The target is a CVNH domain-containing protein from Rhodobacterales. Its site combines strands and loops, presenting acidic side chains, hydrophobic patches and accessible backbone groups to an antibody Fv.

Target sequence: MFRLSFALLALLSFPALADVWTFNTPSGNIECSVGEGFDGSDIICSIFKRSGPSSVPQMAGCPLNRGIKVEMLHHGYVSMTCLAAGERGYGGQSVAEYGVTGNFSGITCHSSTKGLDCRNQDGHGFFLSRAVQNAW

Starting Fv: VH: EVQLVESGGGVVQPGGSLRLSCAVSGFTFSDSSMHWVRQAPGKGLDWVSLIYGGGGTTYYADSVKGRFTISRDSSKNSLYLQMNSLRTEDTALYYCAKFSVFGREDEEYSKDIWGQGTMVTVSS VL: DIQMTQSPSSLSASVGDRVTITCRASQSIYSELNWYQQKPGKAPKLLIYVASNLASGVPSRFSGSGSGTDFTLTISSLQPEDFATYYCQQRYSKTSTFGPGTKVDIK

Co-folded model of the target and the binder:
């Protein structure tokens, strides 16, 4: 005799396993989304207007009139991709004002007049500004 | 102490214009994103407009696009709302506000700052 | 613009009651939902940010939950100072919107 149990999972209130945070730098040129779960975080940031090239070799083919999307987990290496024309970011109305540091379960971001600096637990990170887009 | 003080409200006929001001003190105004929010008497909150710090990019609610202009003058620590082609449904108490939220461990930025509002009445 | 609805529009409750207010967005806003309290003649006060996080100085009897399109504000044991109107707000879009409000009267 076989029994299926179903539907009770859909009726139970569970704590959210992931929160989504969005924030922008003060000018709105960098938009970020952080997924924060009990076992760590991920971050996606997009920079839209650039005046200088990225130092990341994979971005050598990304023209200056295109933005860059950056992805990073709380562990591991940073990934960069060239934004498609018209690709939108993830930010809403929240702003990371200059001089503040946000902590997101293994990811730390600092907003300053120089740019946005984010690091993970492995010491990998990225720095985004109009002039420079670095990762390490 | 952080303060936001609105002024410039008054009574105006439909089709008229008003310019609201918000005097800002107690924080670095030029870097801050600022908002206008309105509330008609006995009604709910109605978000009006946003201006970013730095570059000054602006956004508007659909109901005010093309009629209202948000601006700032950092030398005077002042936020403005130029309201043109006013309608009776624009009658409201107008607040200026600063919204900031960034990360769990920087919870000091989980606090909004609101002014007391300035009343705009649009009637014949 | 993203439309927000709230239920109920008003309620009456006694001191000590558990109060639940719901908010619905016309599309997913993930967790980018705030709750505000407004007392007559006062500016709104932030209670909850990013769906479930208590703002500074807000009593622990307030809590928020939900994600996507459906959100709940709960007051676990209503106090006399909780007479107010409560608004939800989405901050997911550049063009923020508020819900229509829920008025809480104490009997």

All structures and binding outcomes here are computed, and none has been tested by experiment. Numbering is sequential along each chain. Binder residues carry the label VH or VL, and unlabelled residues belong to the target.

Initially, VH Tyr52 and VH Gly53 meet the target's Asn24–Gly28 segment, and VH Phe102 rests among Phe23, Ala96, Val100 and their neighbours. Salt bridges join VH Lys98 to Glu97, VH Arg104 to Asp19 and Glu36, and VL Lys94 to Glu31. The VL chain also covers Val20–Thr22 and Gln93. Each step modifies the best design so far, called the parent sequence.

Step 1 introduces VH p.Gly53Phe in CDR-H2. Against the target, this variant is predicted to perform worse than the parent sequence. Glycine makes a backbone-to-backbone hydrogen bond with Pro26, whereas phenylalanine only grazes Pro26 and Ser27. The bulky ring probably prevents the close approach that the bond requires, and glycine is kept.

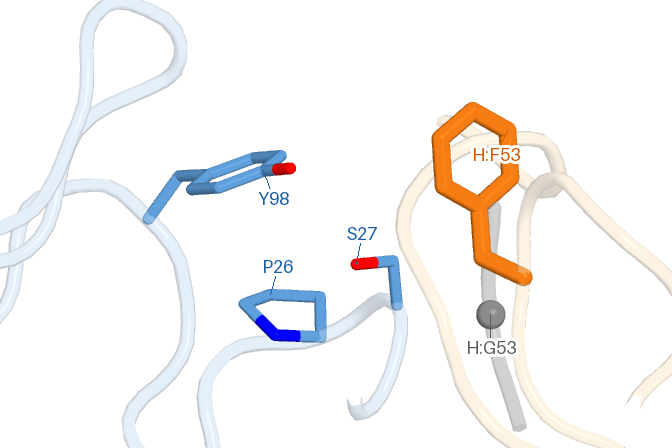
VH p.Gly53Phe is shown with the old residue in gray, the new one in orange and target Pro26, Ser27 and Tyr98 in blue. Only one of the repeated predictions is pictured each time, with dashes for its possible hydrogen bonds; a bond that most other predictions lack is treated as absent in the text.

Step 2 combines VH p.Leu50Phe/p.Gly53Arg/p.Thr57Leu/p.Phe102Pro, and the predicted binding verdict is strongly unfavorable. In the parent's CDR-H2, VH Leu50 and VH Thr57 make only glancing contacts and VH Gly53 bonds to Pro26, while VH Phe102 in CDR-H3 packs extensively. The variant cannot be placed reliably on the target, so its contacts are unknown. Losing the ring or crowding CDR-H2 could each contribute, and the set is discarded.

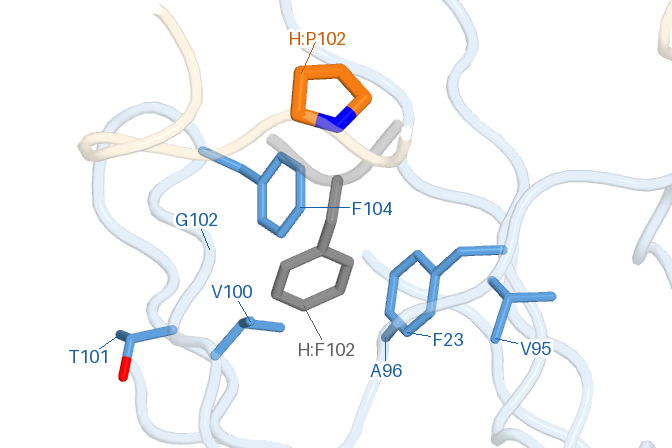
VH p.Phe102Pro is shown with the variant laid onto the parent's pose, near target residues including Phe23, Ala96 and Val100.

Step 3 compares VH p.Tyr52Phe with the parent sequence, and predicted binding is better. This CDR-H2 tyrosine hydrogen-bonds to Asn24 and the Gly92 backbone. Phenylalanine gives up those bonds, stays against Ser27 and Gly28, and adds packing with Asn24 and Val95. A buried hydroxyl must repay the cost of leaving water, so a plain ring may suit this spot better. Elsewhere, VL Tyr30 gains a bond to the Arg3 backbone, while VH Ser100 loses its bond to Glu97 and VH Arg104 releases Asp19 and Trp21. The substitution is carried forward.

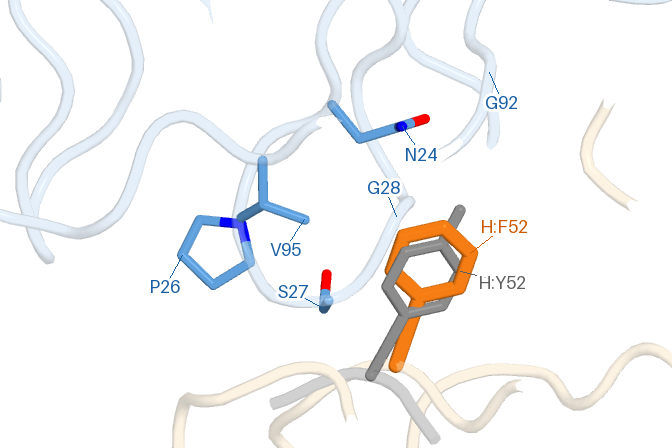
VH p.Tyr52Phe is shown among target Asn24, Pro26, Ser27, Gly28, Gly92 and Val95.

In step 4, VH p.Gly54Asp merits attention because it improves predicted binding. Glycine at this CDR-H2 position has no stable contact, and aspartate only brushes Ser27, so direct contacts explain little. VH Asp31 gains packing with Pro26 and a bond to the Tyr98 backbone, although it also approaches the like-charged Glu97. VL Glu32 loses packing with Trp21, and VL Lys94 loses a bond to the Gly91 backbone. Replacing a flexible glycine may steady the loop, and the aspartate is retained.

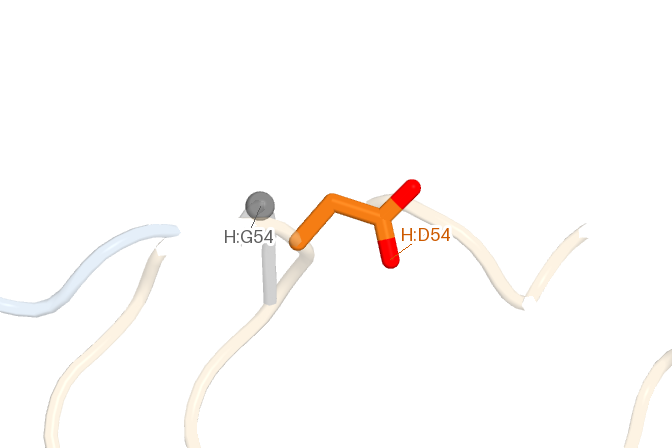
VH p.Gly54Asp is shown with no target residue close enough to be drawn.

Step 5 introduces VH p.Glu105Asn in CDR-H3, and the variant is expected to perform on par with the parent sequence. Glutamate scarcely reaches Asn103, whereas asparagine bonds to the Thr101 backbone. VH Ser100 regains its bond to Glu97, but VH Asp31 loses the contacts acquired in step 4. These changes may offset one another, and the substitution is not adopted.

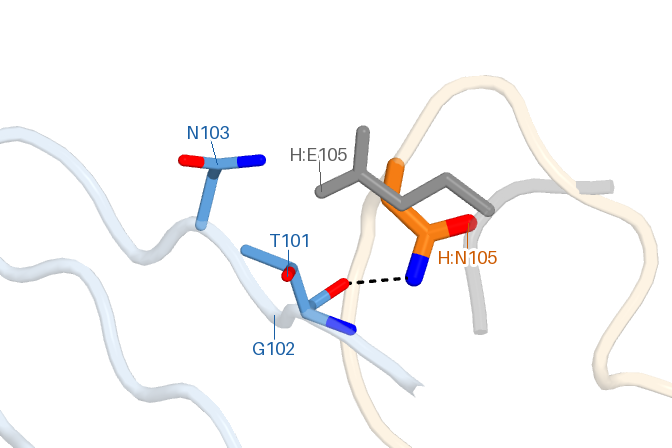
VH p.Glu105Asn is shown with the old binder laid onto the new pose, beside target Thr101, Gly102 and Asn103.

For step 6, VH p.Phe29Ile/p.Phe52Tyr/p.Asp54Gly with VL p.Glu32Asp, the computed verdict on binding is strongly unfavorable. VH position 29 makes no stable contact with either side chain. VH Tyr52 recovers its hydrogen bonds but loses packing with Pro26 and Val95, and VH Gly54 still just grazes Ser27. The shorter VL Asp32 keeps the bonds to Thr22 but packs against Trp21 instead. Undoing both earlier gains probably contributes, although the other substitutions may add to the loss. The set is discarded.

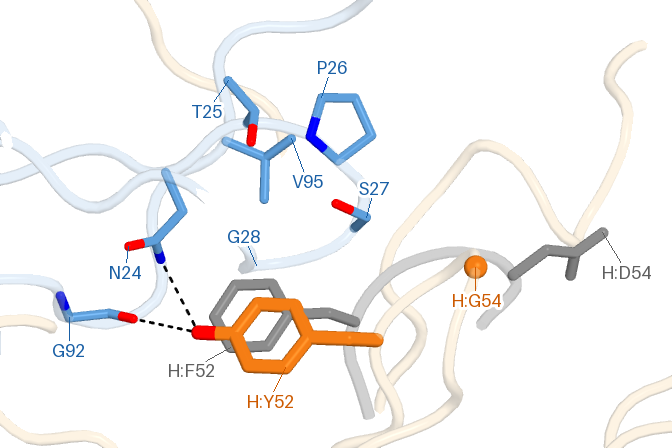
VH p.Phe52Tyr/p.Asp54Gly is shown with target Asn24–Gly28, Gly92 and Val95.

Step 7 sets VH p.Thr57Ile against the parent sequence, and modelled binding is equivalent. This CDR-H2 position exchanges a backbone-to-backbone bond with Ser27 for packing against Gly28, while VH Asp31 loses its bond to Tyr98. The nonpolar contact seems only to compensate for the polar ones lost, and threonine stays.

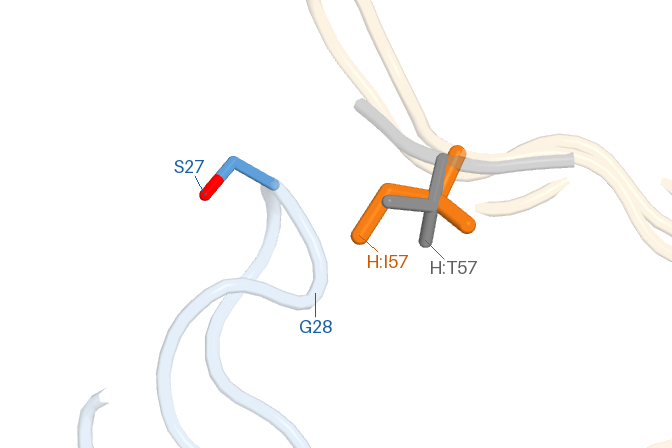
VH p.Thr57Ile is shown beside target Ser27 and Gly28.

In step 8, VH p.Asp31Gly/p.Phe52Ser/p.Tyr109Leu with VL p.Ser28Arg merits attention because it greatly impairs predicted binding. VH Ser52 barely reaches Ser27, where the ring had covered Asn24, Pro26–Gly28 and Val95. VH Gly31 loses Tyr98 and only skims Pro26. VH Leu109 and VL Arg28, at positions previously without stable contacts, lightly touch Val100 and Phe2, respectively. Loss of the VH Phe52 ring is a plausible cause but is not tested alone. None of these substitutions is kept.

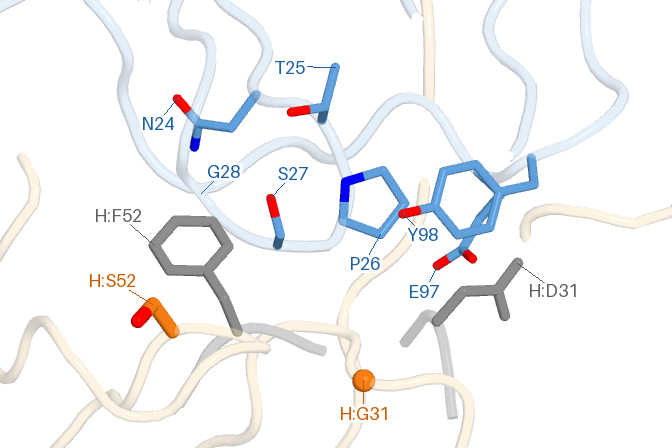
VH p.Asp31Gly/p.Phe52Ser is shown with target Asn24–Gly28, Glu97 and Tyr98.

Step 9 introduces VL p.Arg91Asn in CDR-L3, and the variant is predicted to bind about as well as the parent sequence. The backbone-to-backbone bond with Gln93 persists, which may explain why the charge is dispensable, and asparagine adds packing there. VH Asp54 gains packing with Ser27 and VL Lys94 bonds to the Gly91 backbone, while VH Asp31 loses its step 4 contacts. Arginine is retained.

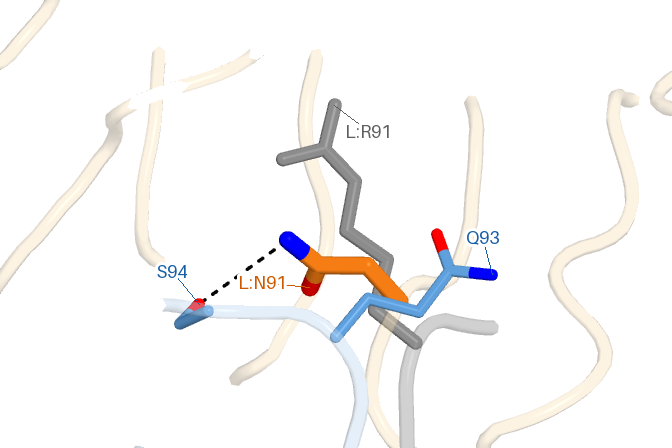
VL p.Arg91Asn is shown beside target Gln93 and Ser94.

For step 10, VH p.Gly53Ser/p.Gly103Ser/p.Glu105Asn with VL p.Glu32Gln, the predicted binding verdict is favorable. VH Ser53 preserves the main-chain bond with Pro26, packs against it and adds bonds to the Pro26 and Ser27 backbone. A small polar side chain apparently fits where phenylalanine does not. In CDR-H3, VH Ser103 gains light contact with Trp21, Gly102 and Asn103, and VH Asn105 turns a marginal contact with Asn103 into a bond to its backbone.

In CDR-L1, VL Gln32 keeps its packing and side-chain bond with Thr22 but switches its backbone partner from Thr22 to Val20, whose backbone VL Ser31 now also engages. Unlike a carboxylate, an amide can donate hydrogen bonds to backbone carbonyls, and removing negative charge may suit this acidic site. No single substitution can be credited, and VH p.Glu105Asn alone is neutral in step 5. All four are carried forward.

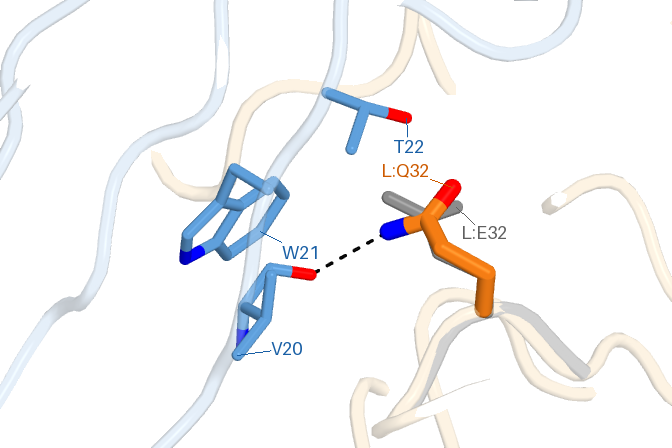
VL p.Glu32Gln is shown with target Val20, Trp21 and Thr22.

Step 11 introduces VH p.Ser53Asn, and the variant is expected to perform on par with the parent sequence. Asparagine keeps the main-chain bond and packing with Pro26 and the bond to the Ser27 backbone. Serine's additional bond to Pro26 disappears, as does packing between VH Tyr109 and Val100. The position seems to accept either compact polar residue, and serine stays.

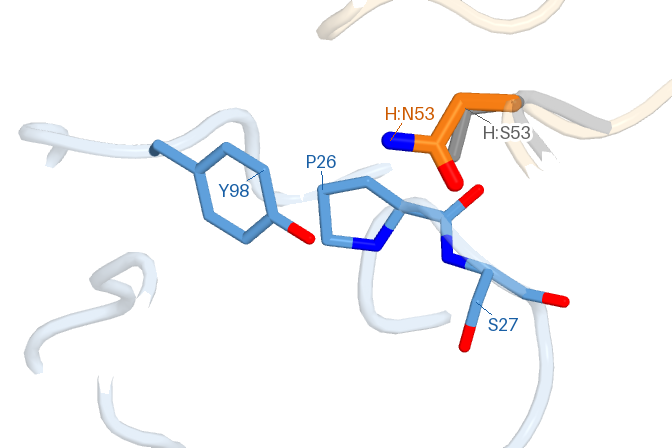
VH p.Ser53Asn is shown with target Pro26, Ser27 and Tyr98.

In step 12, VH p.Asp31Trp merits attention because it leaves predicted binding essentially unchanged. Both residues pack against Tyr98 from CDR-H1, and the much larger indole finds no further partner. This suggests a permissive position where added hydrophobic surface goes unused. Aspartate is kept.

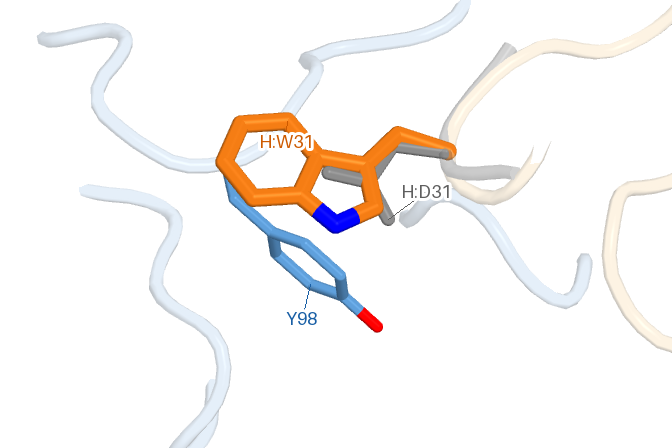
VH p.Asp31Trp is shown beside target Tyr98.

Step 13 compares VL p.Arg91Lys with the parent sequence, and computed binding is equivalent. Lysine reproduces both the backbone-to-backbone bond and the packing with Gln93. Together with step 9, this suggests that main-chain placement matters more here than side-chain length or charge. Arginine remains.

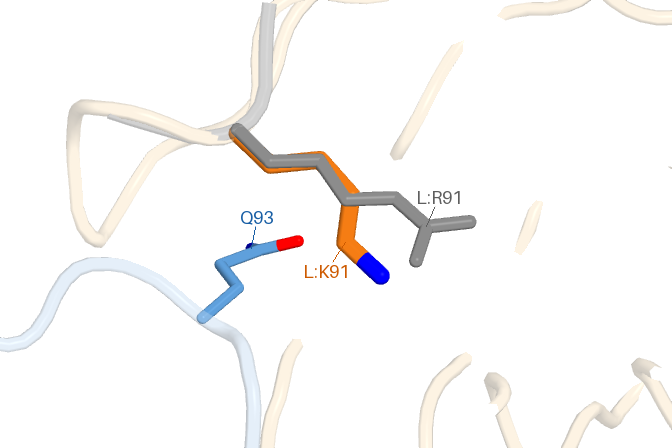
VL p.Arg91Lys is shown beside target Gln93.

For step 14, VH p.Val101Ile in CDR-H3, the predicted binding verdict is neutral. Valine lightly touches Ser94, Val95 and Glu97, whereas isoleucine bonds to Ser94 through its own backbone. The extra carbon gains no packing, which may explain the lack of benefit, and valine is retained.

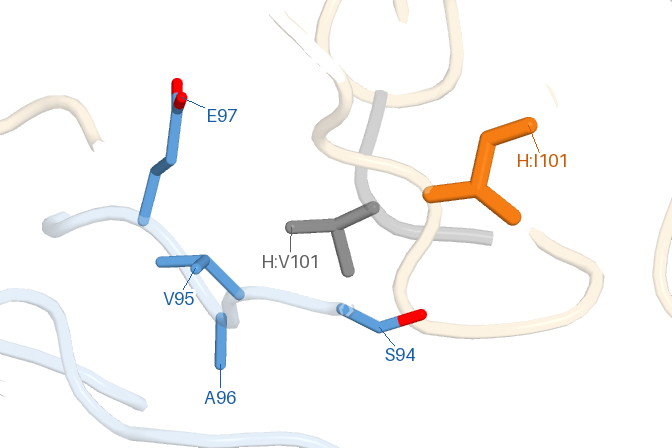
VH p.Val101Ile is shown with target Ser94, Val95, Ala96 and Glu97.

Step 15 sets VL p.Lys94Arg against the parent sequence, and predicted binding is worse. This CDR-L3 lysine forms a salt bridge with Glu31 and hydrogen-bonds to Asn24, to the Gly92 backbone and, through its own backbone, to Gln93. Arginine keeps all of these and adds packing with Glu31 and Gly92, so the contacts do not explain the loss. Its broader guanidinium group may fit this polar junction less comfortably. Lysine is kept.

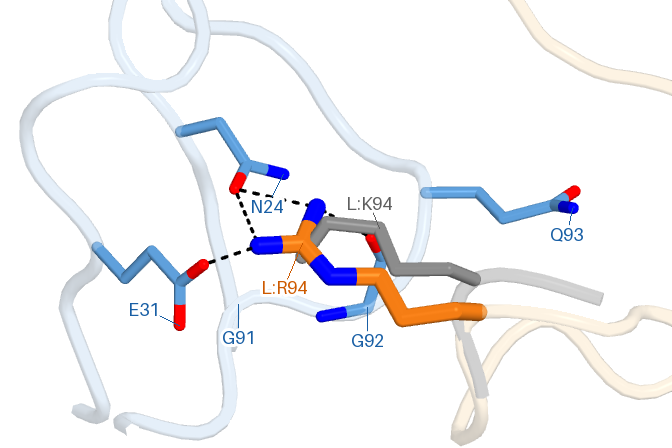
VL p.Lys94Arg is shown among target Asn24, Glu31, Gly91, Gly92 and Gln93.

The best design is the product of step 10, carrying VH p.Tyr52Phe/p.Gly53Ser/p.Gly54Asp/p.Gly103Ser/p.Glu105Asn and VL p.Glu32Gln. It is predicted to bind far better than the starting Fv, and its interface is modelled with confidence.

Final Fv: VH: EVQLVESGGGVVQPGGSLRLSCAVSGFTFSDSSMHWVRQAPGKGLDWVSLIFSDGGTTYYADSVKGRFTISRDSSKNSLYLQMNSLRTEDTALYYCAKFSVFSRNDEEYSKDIWGQGTMVTVSS VL: DIQMTQSPSSLSASVGDRVTITCRASQSIYSQLNWYQQKPGKAPKLLIYVASNLASGVPSRFSGSGSGTDFTLTISSLQPEDFATYYCQQRYSKTSTFGPGTKVDIK

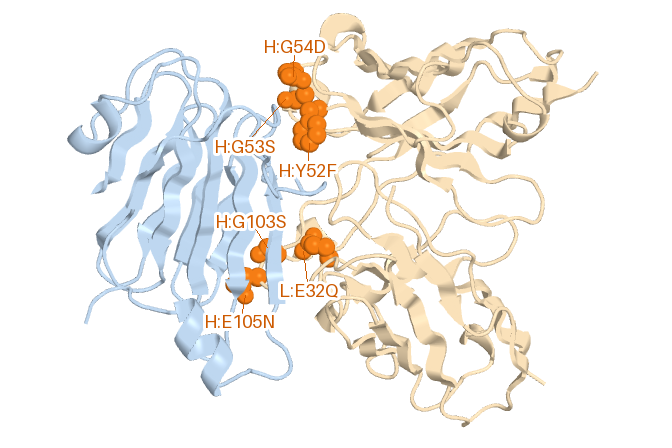
The whole final complex is shown with the target in pale blue, the binder in pale orange and side chains that differ from the start as orange spheres.

Against this target, the predictions favor a CDR-H2 fitted closely to Asn24–Gly28, with phenylalanine at VH 52, a compact polar residue at VH 53 and aspartate over glycine at VH 54. The favored design meets the target's acidic residues with VH Lys98, VH Arg104 and VL Lys94, although only the last is probed by substitution. It also offers neutral amides to the target backbone at VL 32 and VH 105, whose benefit is seen only within a combination. Further packing comes from VL Tyr30 on Val20, from VL Tyr49, VL Val50 and VL Asn53 on Trp21, and from VH His35 and VH Leu50 on Gln93.

VH positions 31, 57 and 101 and VL position 91 tolerate the single substitutions tried, without predicted gain. The predictions disfavor a bulky ring at VH 53, tyrosine at VH 52 and arginine at VL 94. Removing the ring at VH 52 or placing proline at VH 102 also looks risky, but that evidence comes from combined substitutions, and VH Phe102 is not among the final model's main contacts.